# Designing an antibody Fv against a ferredoxin domain protein

The target is a 4Fe-4S ferredoxin iron-sulfur binding domain protein from Thermoproteaceae, possibly just one domain of it.

Target sequence: MNFRLRVEVLSNCVGCGICWTVCPKGVLAGRLRSKAYVLNESLCSGCFSCQNNCPYSAIRVTPIQY

Starting Fv, each chain numbered sequentially: VH: QVQLVQSGAEVKKPGSSVKVSCKASGGTDSDYYLSWVRQAPGQGLEWMGWILLFIRLKNYAQKFQGRVIITADESSNTAYMELNSLKSEDTAVYYCAKEQELVKTPETELTWGPLDIWGQGTMVTVSS VL: DIVLTQTPLSLPVSLGDQASISCRSSQSLLHSNGNTYLHWYLQKPGQSPKLLIYKVSNRASGVPDRFSGSGSGTDFTLKISRVEAEDLGVYFCSQDLQIFRTTFGAGTKLELK

Folding the sequences together gives this model.
């Protein structure tokens, strides 16, 4: 059974930059003040650092079956 | 050229509080993390905490949790550090310092980096 | 907390000498993104610290090329090829491997013999 990871930036993102600074794989990108965005979802390794470190719970990483 | 200008020296009694200001000038925005670092006479540097000015998101070093309050006024590009319940060991020079601009884009490598601009320091003396 | 240990704590020199300052970290400062988050500052007497070297070996703007940084993992070195009077002061290493959780070494005082 195959899984991939969906990485979402939710609307309550405030642009603090923590998620894309802690991501070791370059999945997320942004500038301060601007909502973070997903640069390359396929690189996600499922470490959840971005989700776990977001102070506004605005990053969601979910496994999805394909 | 961004400059950080801090408020003047303070003499305080034990048990009181101090509030040091740090105003950014010569720059164009408040999109950066600002840290507070202190240095007791003849001692090393001690990180106290940081603030992201535009949303006032903050984090404190465990040693100062419960005694330090870091705040900001984005409209004036000014951050504040308040230290409560002062003791003689709080006698130190207090610095504000900013991190390099934090950005990550397809064209730009992550630019997270050191504290590159420091204020001139504010001497706080706690004595009876 | 990541502890940084500097040696020596005091380094007496004559002008024109080569100087070497060591910083050792309690754990690797290599991030999984490939960067190593070790920096050097110079604090001259009566002044605030100024950034000298960032991410091991990159000189900050306006820093003369007689300053060089090297090292990896846990062991780092700052070298001054020919000490000048303006280089006297206290050198600090710092790390921010865990973003926004900066720690500093105790400092190395570079002073005249």
């Amino acid at each position: 059974m195959n899984f991939r990871l969906r990485v979402e930036v939710l609307s309550n993102c405030v642009g603090c930059g923590i998620c894309w600074t802690v991501c070791p794989k370059g999945v997320l990108a942004g500038r301060l003040r601007s909502k973070a965005y997903v640069l390359n979802e396929s690189l996600c390794s499922g470490c959840f650092s971005c989700q776990n470190n977001c102070p506004y719970s605005a990053i969601r990483v979910t496994p999805i079956q394909y | 050229q961004v400059q950080l200008v801090q408020s003047g020296a303070e003499v305080k009694k034990p048990g009181s509080s101090v509030k040091v200001s740090c105003k950014a000038s010569g720059g164009t925005d408040s999109d950066y993390y600002l840290s507070w670092v202190r240095q007791a006479p003849g001692q090393g540097l001690e990180w106290m905490g940081w603030i992201l000015l535009f949303i006032r998101l903050k984090n404190y070093a465990q040693k100062f949790q419960g005694r330090v309050i870091i705040t900001a006024d984005e409209s004036s590009n000014t951050a504040y550090m308040e230290l409560n319940s002062l003791k003689s060991e709080d006698t130190a020079v207090y610095y504000c310092a900013k991190e390099q601009e934090l950005v990550k884009t397809p064209e730009t490598e992550l630019t997270w980096g050191p504290l590159d601009i420091w204020g001139q320091g504010t001497m706080v003396t706690v004595s009876s | 907390d990541i502890v940084l240990t500097q040696t020596p704590l005091s380094l007496p020199v004559s002008l024109g000498d080569q100087a070497s300052i060591s910083c050792r970290s309690s754990q690797s400062l290599l991030h999984s993104n490939g960067n190593t988050y070790l920096h050097w500052y110079l604090q001259k007497p009566g002044q605030s610290p100024k950034l000298l070297i960032y991410k091991v070996s990159n000189r900050a703007s306006g820093v003369p090329d007689r300053f060089s940084g090297s090292g990896s993992g846990t062991d780092f070195t700052l070298k001054i090829s020919r000490v000048e009077a303006e280089d006297l002061g206290v050198y600090f290493c710092s790390q921010d491997l865990q973003i926004f959780r900066t720690t500093f070494g105790a400092g190395t005082k570079l002073e005249l013999k």

All structures and binding effects here are computed, not observed in experiments.

## The heavy-chain loops

Problem 1. Does heavy D31G/I55L cost us any predicted binding?

Solution. Yes, predicted binding drops. In the starting design, our baseline, heavy Asp31 in CDR-H1 forms a salt bridge with target Arg33, and heavy Ile55 in CDR-H2 packs against target Val14. The variant has no reliable pose. Glycine cannot supply the charge and leucine reshapes the hydrophobic contact, so either could be responsible.

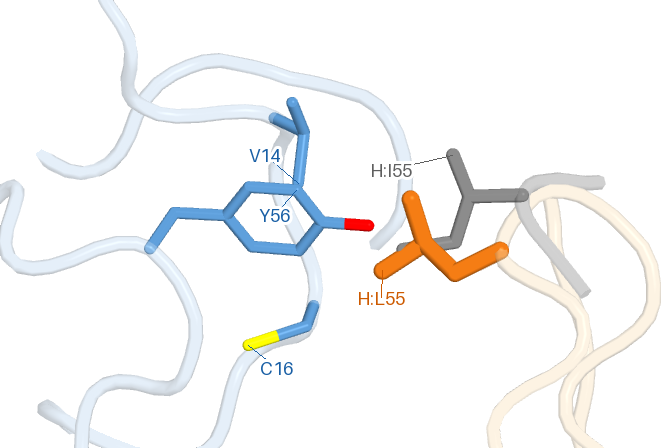
Heavy I55L near target Val14, Cys16 and Tyr56, with old side chains gray, new ones orange and target residues blue. Each close-up shows one of several predicted models, with close polar atoms joined by dashes; the text counts only contacts that most of the models share.

Problem 2. With heavy I55P/K104R/P106Y, does the modelled binder hold on any differently?

Solution. Yes, its modelled hold is far weaker. In the baseline's CDR-H3, Lys104 lies against target Trp20 and Ala29 and makes a backbone hydrogen bond with target Gly30, while Pro106 meets target Leu39. The variant cannot be placed confidently. Adding one proline and removing another may disturb both loops.

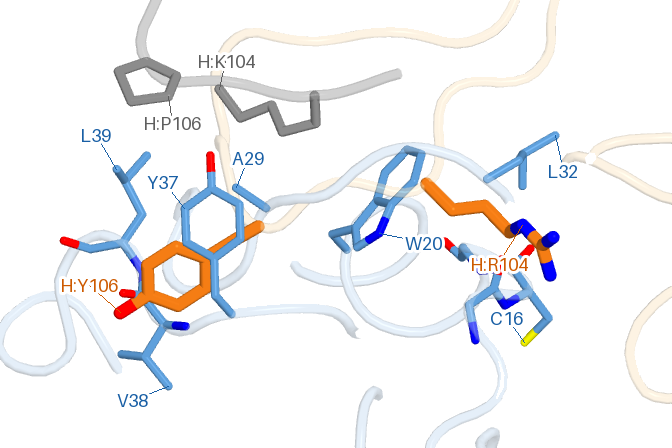
Heavy K104R/P106Y overlaid on the baseline pose, near target Trp20, Ala29 and Leu39.

Problem 3. Is the interaction likely to be reinforced by heavy Y32I/L102I?

Solution. No, it is likely undermined. Heavy Tyr32 only grazes target Leu32, but heavy Leu102 nestles against target Trp20, Thr21 and Leu32. Isoleucine branches closer to the backbone and may fit that patch poorly, though the uncertain pose leaves this untested.

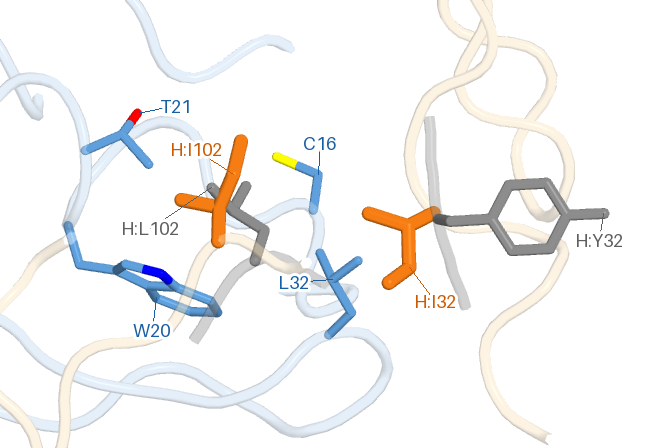
Heavy Y32I/L102I beside target Trp20, Thr21 and Leu32.

Problem 4. Is heavy Y32V/L52H/T105W predicted to cost any binding?

Solution. Yes, a loss is predicted, and no dependable pose emerges. In the baseline, heavy Leu52 rests on target Cys16 and heavy Thr105 on target Arg31. Histidine may be too polar for the first spot, or tryptophan too bulky for the second. The heavy Tyr32 ring is also missing again.

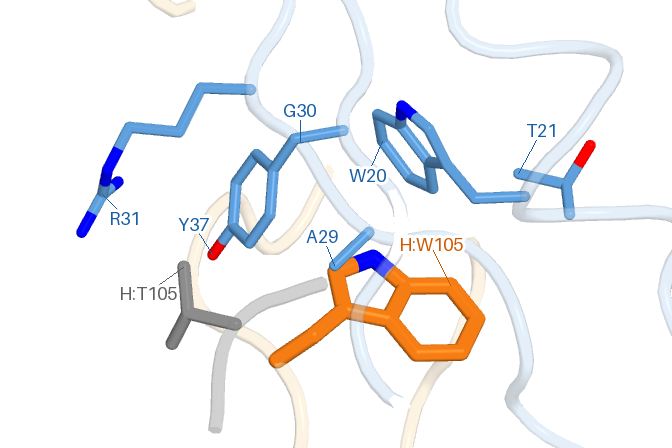
Heavy T105W overlaid on the baseline pose, near target Gly30, Arg31 and Tyr37.

## Around target Cys16 and Trp20

Problem 5. If we swap in heavy F54Y/E99L/L102M, does the predicted hold change?

Solution. Yes, it is predicted to hold better. Heavy Tyr54 keeps phenylalanine's packing on target Leu32 and Arg33 and adds hydrogen bonds to the backbone of target Val14, Gly15 and Arg33. Heavy Met102 trades target Thr21 for Gly17, keeping Trp20 and Leu32. Heavy position 99 has no steady target contact before or after. No change can be credited alone, and all three enter the baseline.

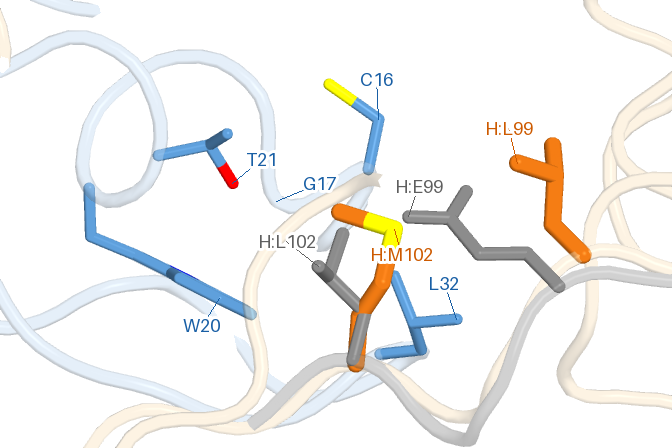
Heavy E99L/L102M with target Gly17, Trp20, Thr21 and Leu32.

Problem 6. Is heavy D31W/Y33D/P106E likely to strengthen the interaction?

Solution. No, it is likely much weakened. The changes replace heavy Asp31, which pairs with target Arg33, heavy Tyr33, which hydrogen-bonds to the target Cys16 backbone, and heavy Pro106. With no trustworthy pose, we can only suspect that the new acids suit these partly hydrophobic sites poorly, on top of the missing salt bridge.

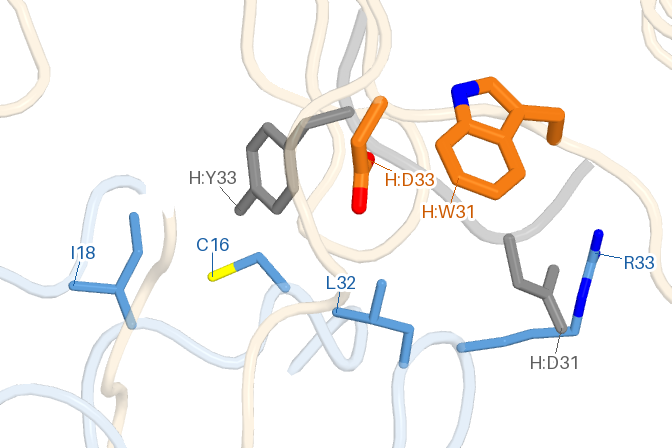
Heavy D31W/Y33D overlaid on the baseline pose, near target Cys16, Leu32 and Arg33.

Problem 7. Do we give up any computed binding with heavy L52W/I55A/L110T?

Solution. Yes, computed binding falls. Heavy Trp52 spreads beyond target Cys16 to Val14, Gly15 and Arg33, but heavy Tyr54 loses its hydrogen bonds to target Val14 and Gly15 and its packing on Leu32. The large ring probably crowds its neighbour. Heavy Ala55 now merely brushes target Val14 and Tyr56, while heavy position 110 only skims target Trp20 either way.

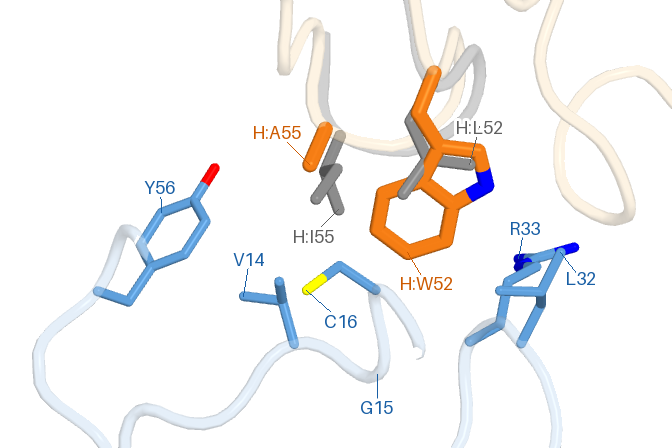
Heavy L52W/I55A beside target Val14, Gly15, Cys16 and Arg33.

Problem 8. Does the heavy M102L/K104A variant grip the target differently in the model?

Solution. Yes, the modelled grip improves. Heavy Leu102 keeps target Trp20 and Leu32 but gives up Gly17. Heavy Ala104 lets go of target Ala29, retaining Trp20 and the Gly30 backbone bond, which needs no long side chain.

Light His31 gains a hydrogen bond to the target Thr21 backbone, light Ser32 packs on target Pro24, and light Phe100 on target Thr21. Heavy Tyr33 and Val103 stop packing on target Leu32 and Arg31, respectively. Trimming the lysine may let the light chain settle closer. Both changes join the baseline.

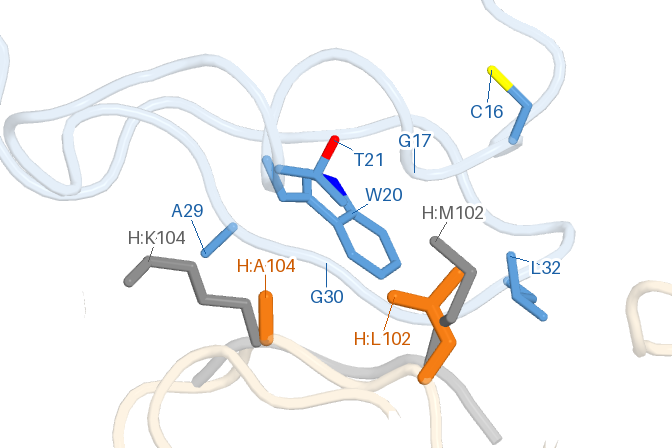
Heavy M102L/K104A with target Trp20, Ala29, Gly30 and Leu32.

## Around target Leu32 and Arg33

Problem 9. Should we expect heavy Y33M/Y54S to reinforce the interaction?

Solution. No, a large loss is expected. Both heavy tyrosines hydrogen-bond to target backbone in the baseline, and Tyr54 also leans on target Arg33. Methionine lacks the hydroxyl and serine lacks the ring and reach, which may explain why the pose becomes uncertain.

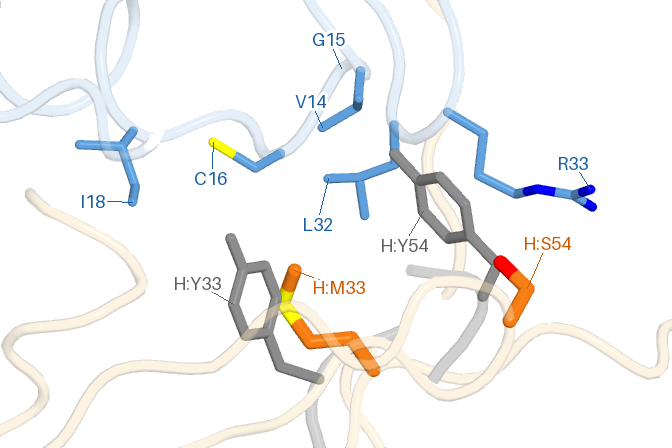
Heavy Y33M/Y54S near target Val14, Gly15, Cys16 and Arg33.

Problem 10. Does heavy Y54F/R56G carry a predicted cost in binding?

Solution. No, it brings a predicted gain. Heavy Phe54 gives up the tyrosine's three backbone hydrogen bonds but packs on target Leu32 as well as Arg33, suggesting that the ring matters more than the hydroxyl. Neither residue at heavy position 56 steadily touches the target. Glycine might ease the CDR-H2 turn or remove charge repulsion, but the contacts do not show this. The pair is carried into the baseline.

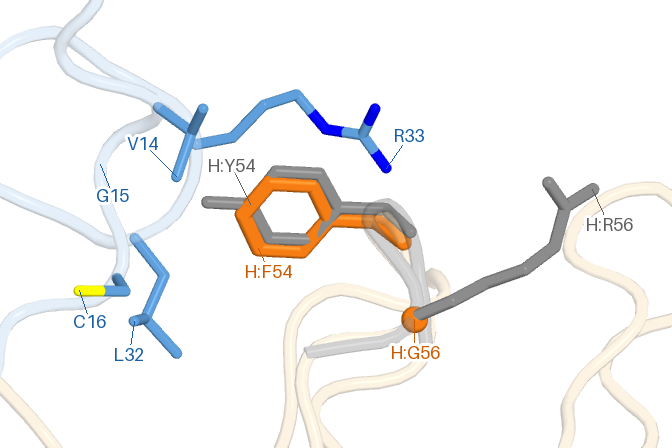
Heavy Y54F/R56G near target Val14, Gly15, Leu32 and Arg33.

Problem 11. If we introduce heavy Y32W/L52I/T105V, is the hold expected to differ?

Solution. Yes, it is expected to be far weaker, with no convincing pose. Heavy Tyr32 lightly touches target Leu32, heavy Leu52 packs on target Cys16, and heavy Thr105 on target Arg31. These same positions changed in trial 4, so at least one seems sensitive even to similar side chains.

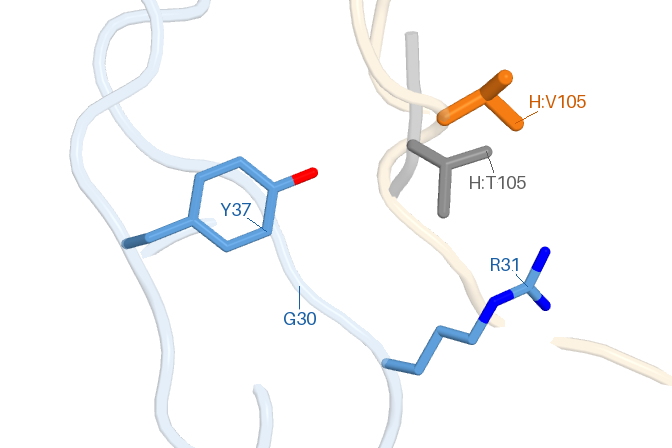
Heavy T105V beside target Gly30, Arg31 and Tyr37.

## CDR-H1 and CDR-H3 on the target's loops

Problem 12. Is the interaction likely to be bolstered by heavy D31N/L102M/V103I?

Solution. No, it is likely weakened. Heavy Asn31 still packs on target Arg33, but a neutral hydrogen bond replaces the salt bridge. Heavy Met102 adds target Gly17, heavy Ile103 reaches target Arg31, and heavy Tyr33 regains target Leu32. The extra packing may not make up for the lost charge pair.

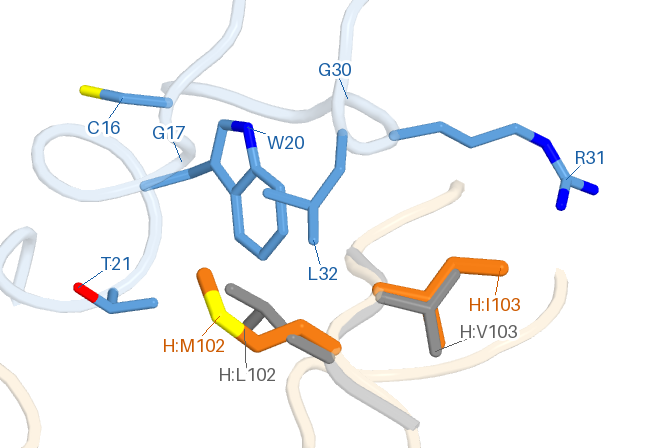
Heavy L102M/V103I with target Gly17, Trp20, Arg31 and Leu32.

Problem 13. Does heavy D31N/A104Y sacrifice any modelled binding?

Solution. Yes, modelled binding declines, and the salt bridge again becomes a hydrogen bond. Heavy Tyr104 keeps alanine's contacts and adds target Gly26 and Ala29, while heavy Tyr33 regains target Leu32. However, light His31, Ser32 and Ile99 lose their contacts with target Thr21, Pro24 and Ile18, respectively. Together with trial 8, this suggests that bulk at heavy 104 holds the light chain away.

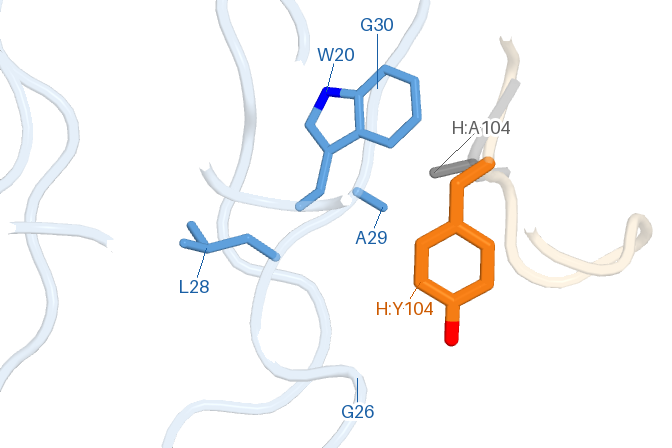
Heavy A104Y beside target Trp20, Gly26, Ala29 and Gly30.

Problem 14. With heavy Y33V/V103I/L110F, does the computed hold shift?

Solution. Yes, the computed hold loosens greatly and the pose is unresolved. Valine cannot make heavy Tyr33's side-chain hydrogen bond to target Cys16, and phenylalanine may crowd target Trp20 and Thr21, where heavy Leu110 sits. Heavy Ile103 is less suspect, since it allowed a defined pose in trial 12.

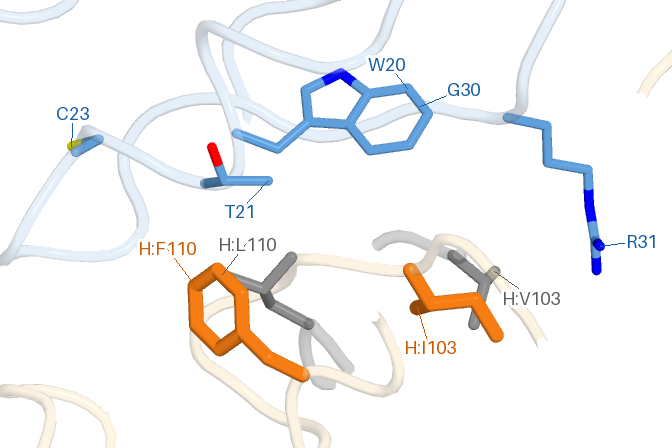
Heavy V103I/L110F overlaid on the baseline pose, near target Trp20, Thr21 and Arg31.

Problem 15. Is heavy Y33I/P106S likely to firm up the interaction?

Solution. No, it is likely undermined severely, leaving no reliable pose. Isoleucine has no hydroxyl to offer target Cys16, and serine lacks the rigid ring that heavy Pro106 sets against target Leu39. Every trial replacing either residue shows a large predicted loss, though none replaces one alone.

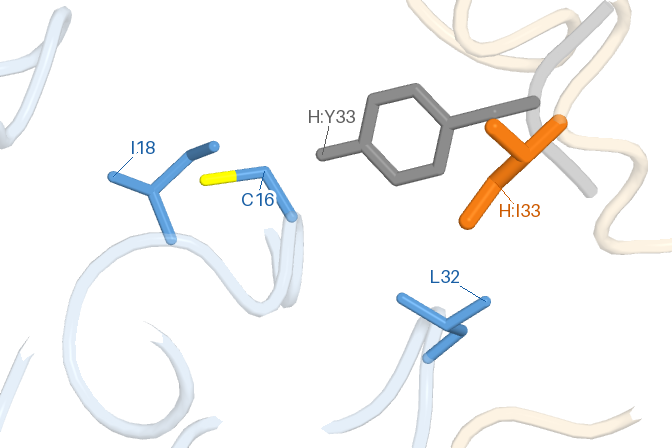
Heavy Y33I near target Cys16, Ile18 and Leu32.

Problem 16. Does heavy D29N/G56R/T111P cost us predicted binding?

Solution. Yes, the predicted loss is large and the pose uncertain. None of these positions steadily touches the target in the baseline, so contacts do not explain it. Heavy Arg56 is compatible with earlier poses, so proline distorting CDR-H3, or the loss of the acid at heavy 29, seems more plausible.

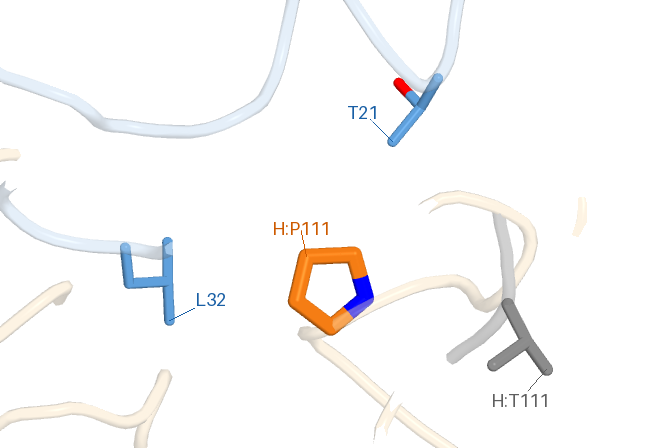
Heavy T111P overlaid on the baseline pose, with target Thr21 and Leu32.

## The whole interface

The best design is the baseline from trial 10, which differs from the start by heavy R56G/E99L/K104A. It has a confidently modelled interface and is predicted to bind far better than the start.

Its sequence: VH: QVQLVQSGAEVKKPGSSVKVSCKASGGTDSDYYLSWVRQAPGQGLEWMGWILLFIGLKNYAQKFQGRVIITADESSNTAYMELNSLKSEDTAVYYCAKLQELVATPETELTWGPLDIWGQGTMVTVSS VL: DIVLTQTPLSLPVSLGDQASISCRSSQSLLHSNGNTYLHWYLQKPGQSPKLLIYKVSNRASGVPDRFSGSGSGTDFTLKISRVEAEDLGVYFCSQDLQIFRTTFGAGTKLELK

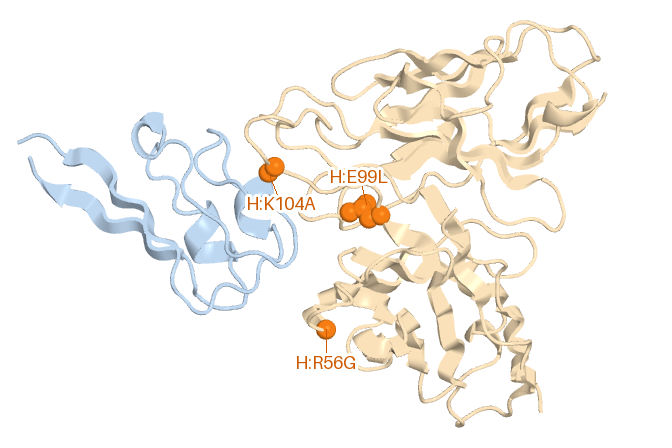
The whole final complex, with the target pale blue, the binder pale orange and side chains that differ from the start as orange spheres.

## What the target wants

Because every trial combines changes, these preferences are inferences. Around target Arg33, the predictions favor an acid at heavy 31, supported by heavy Ser30 and Glu74, and an aromatic ring at heavy 54. Around target Val14 and Cys16, they favor heavy Tyr33 for its backbone hydrogen bond, with aliphatic packing from heavy Leu52, Ile55 and Leu57.

At target Trp20, they favor leucines at heavy 102 and 110 and a small residue at heavy 104 that keeps the backbone bond to target Gly30. This appears to leave room for light His31, Ser32, Ile99 and Phe100 to engage the target from Ile18 to Pro24. Heavy Thr105 and Pro106 cover target Arg31 and Leu39. Heavy Gly56 and Leu99 accompany predicted gains without steady contacts of their own.

The predictions disfavor neutralizing heavy Asp31, replacing heavy Tyr32, Tyr33 or Pro106, and putting new prolines into the loops. They also disfavor large rings at heavy 52 or 104, where added contacts come with losses elsewhere.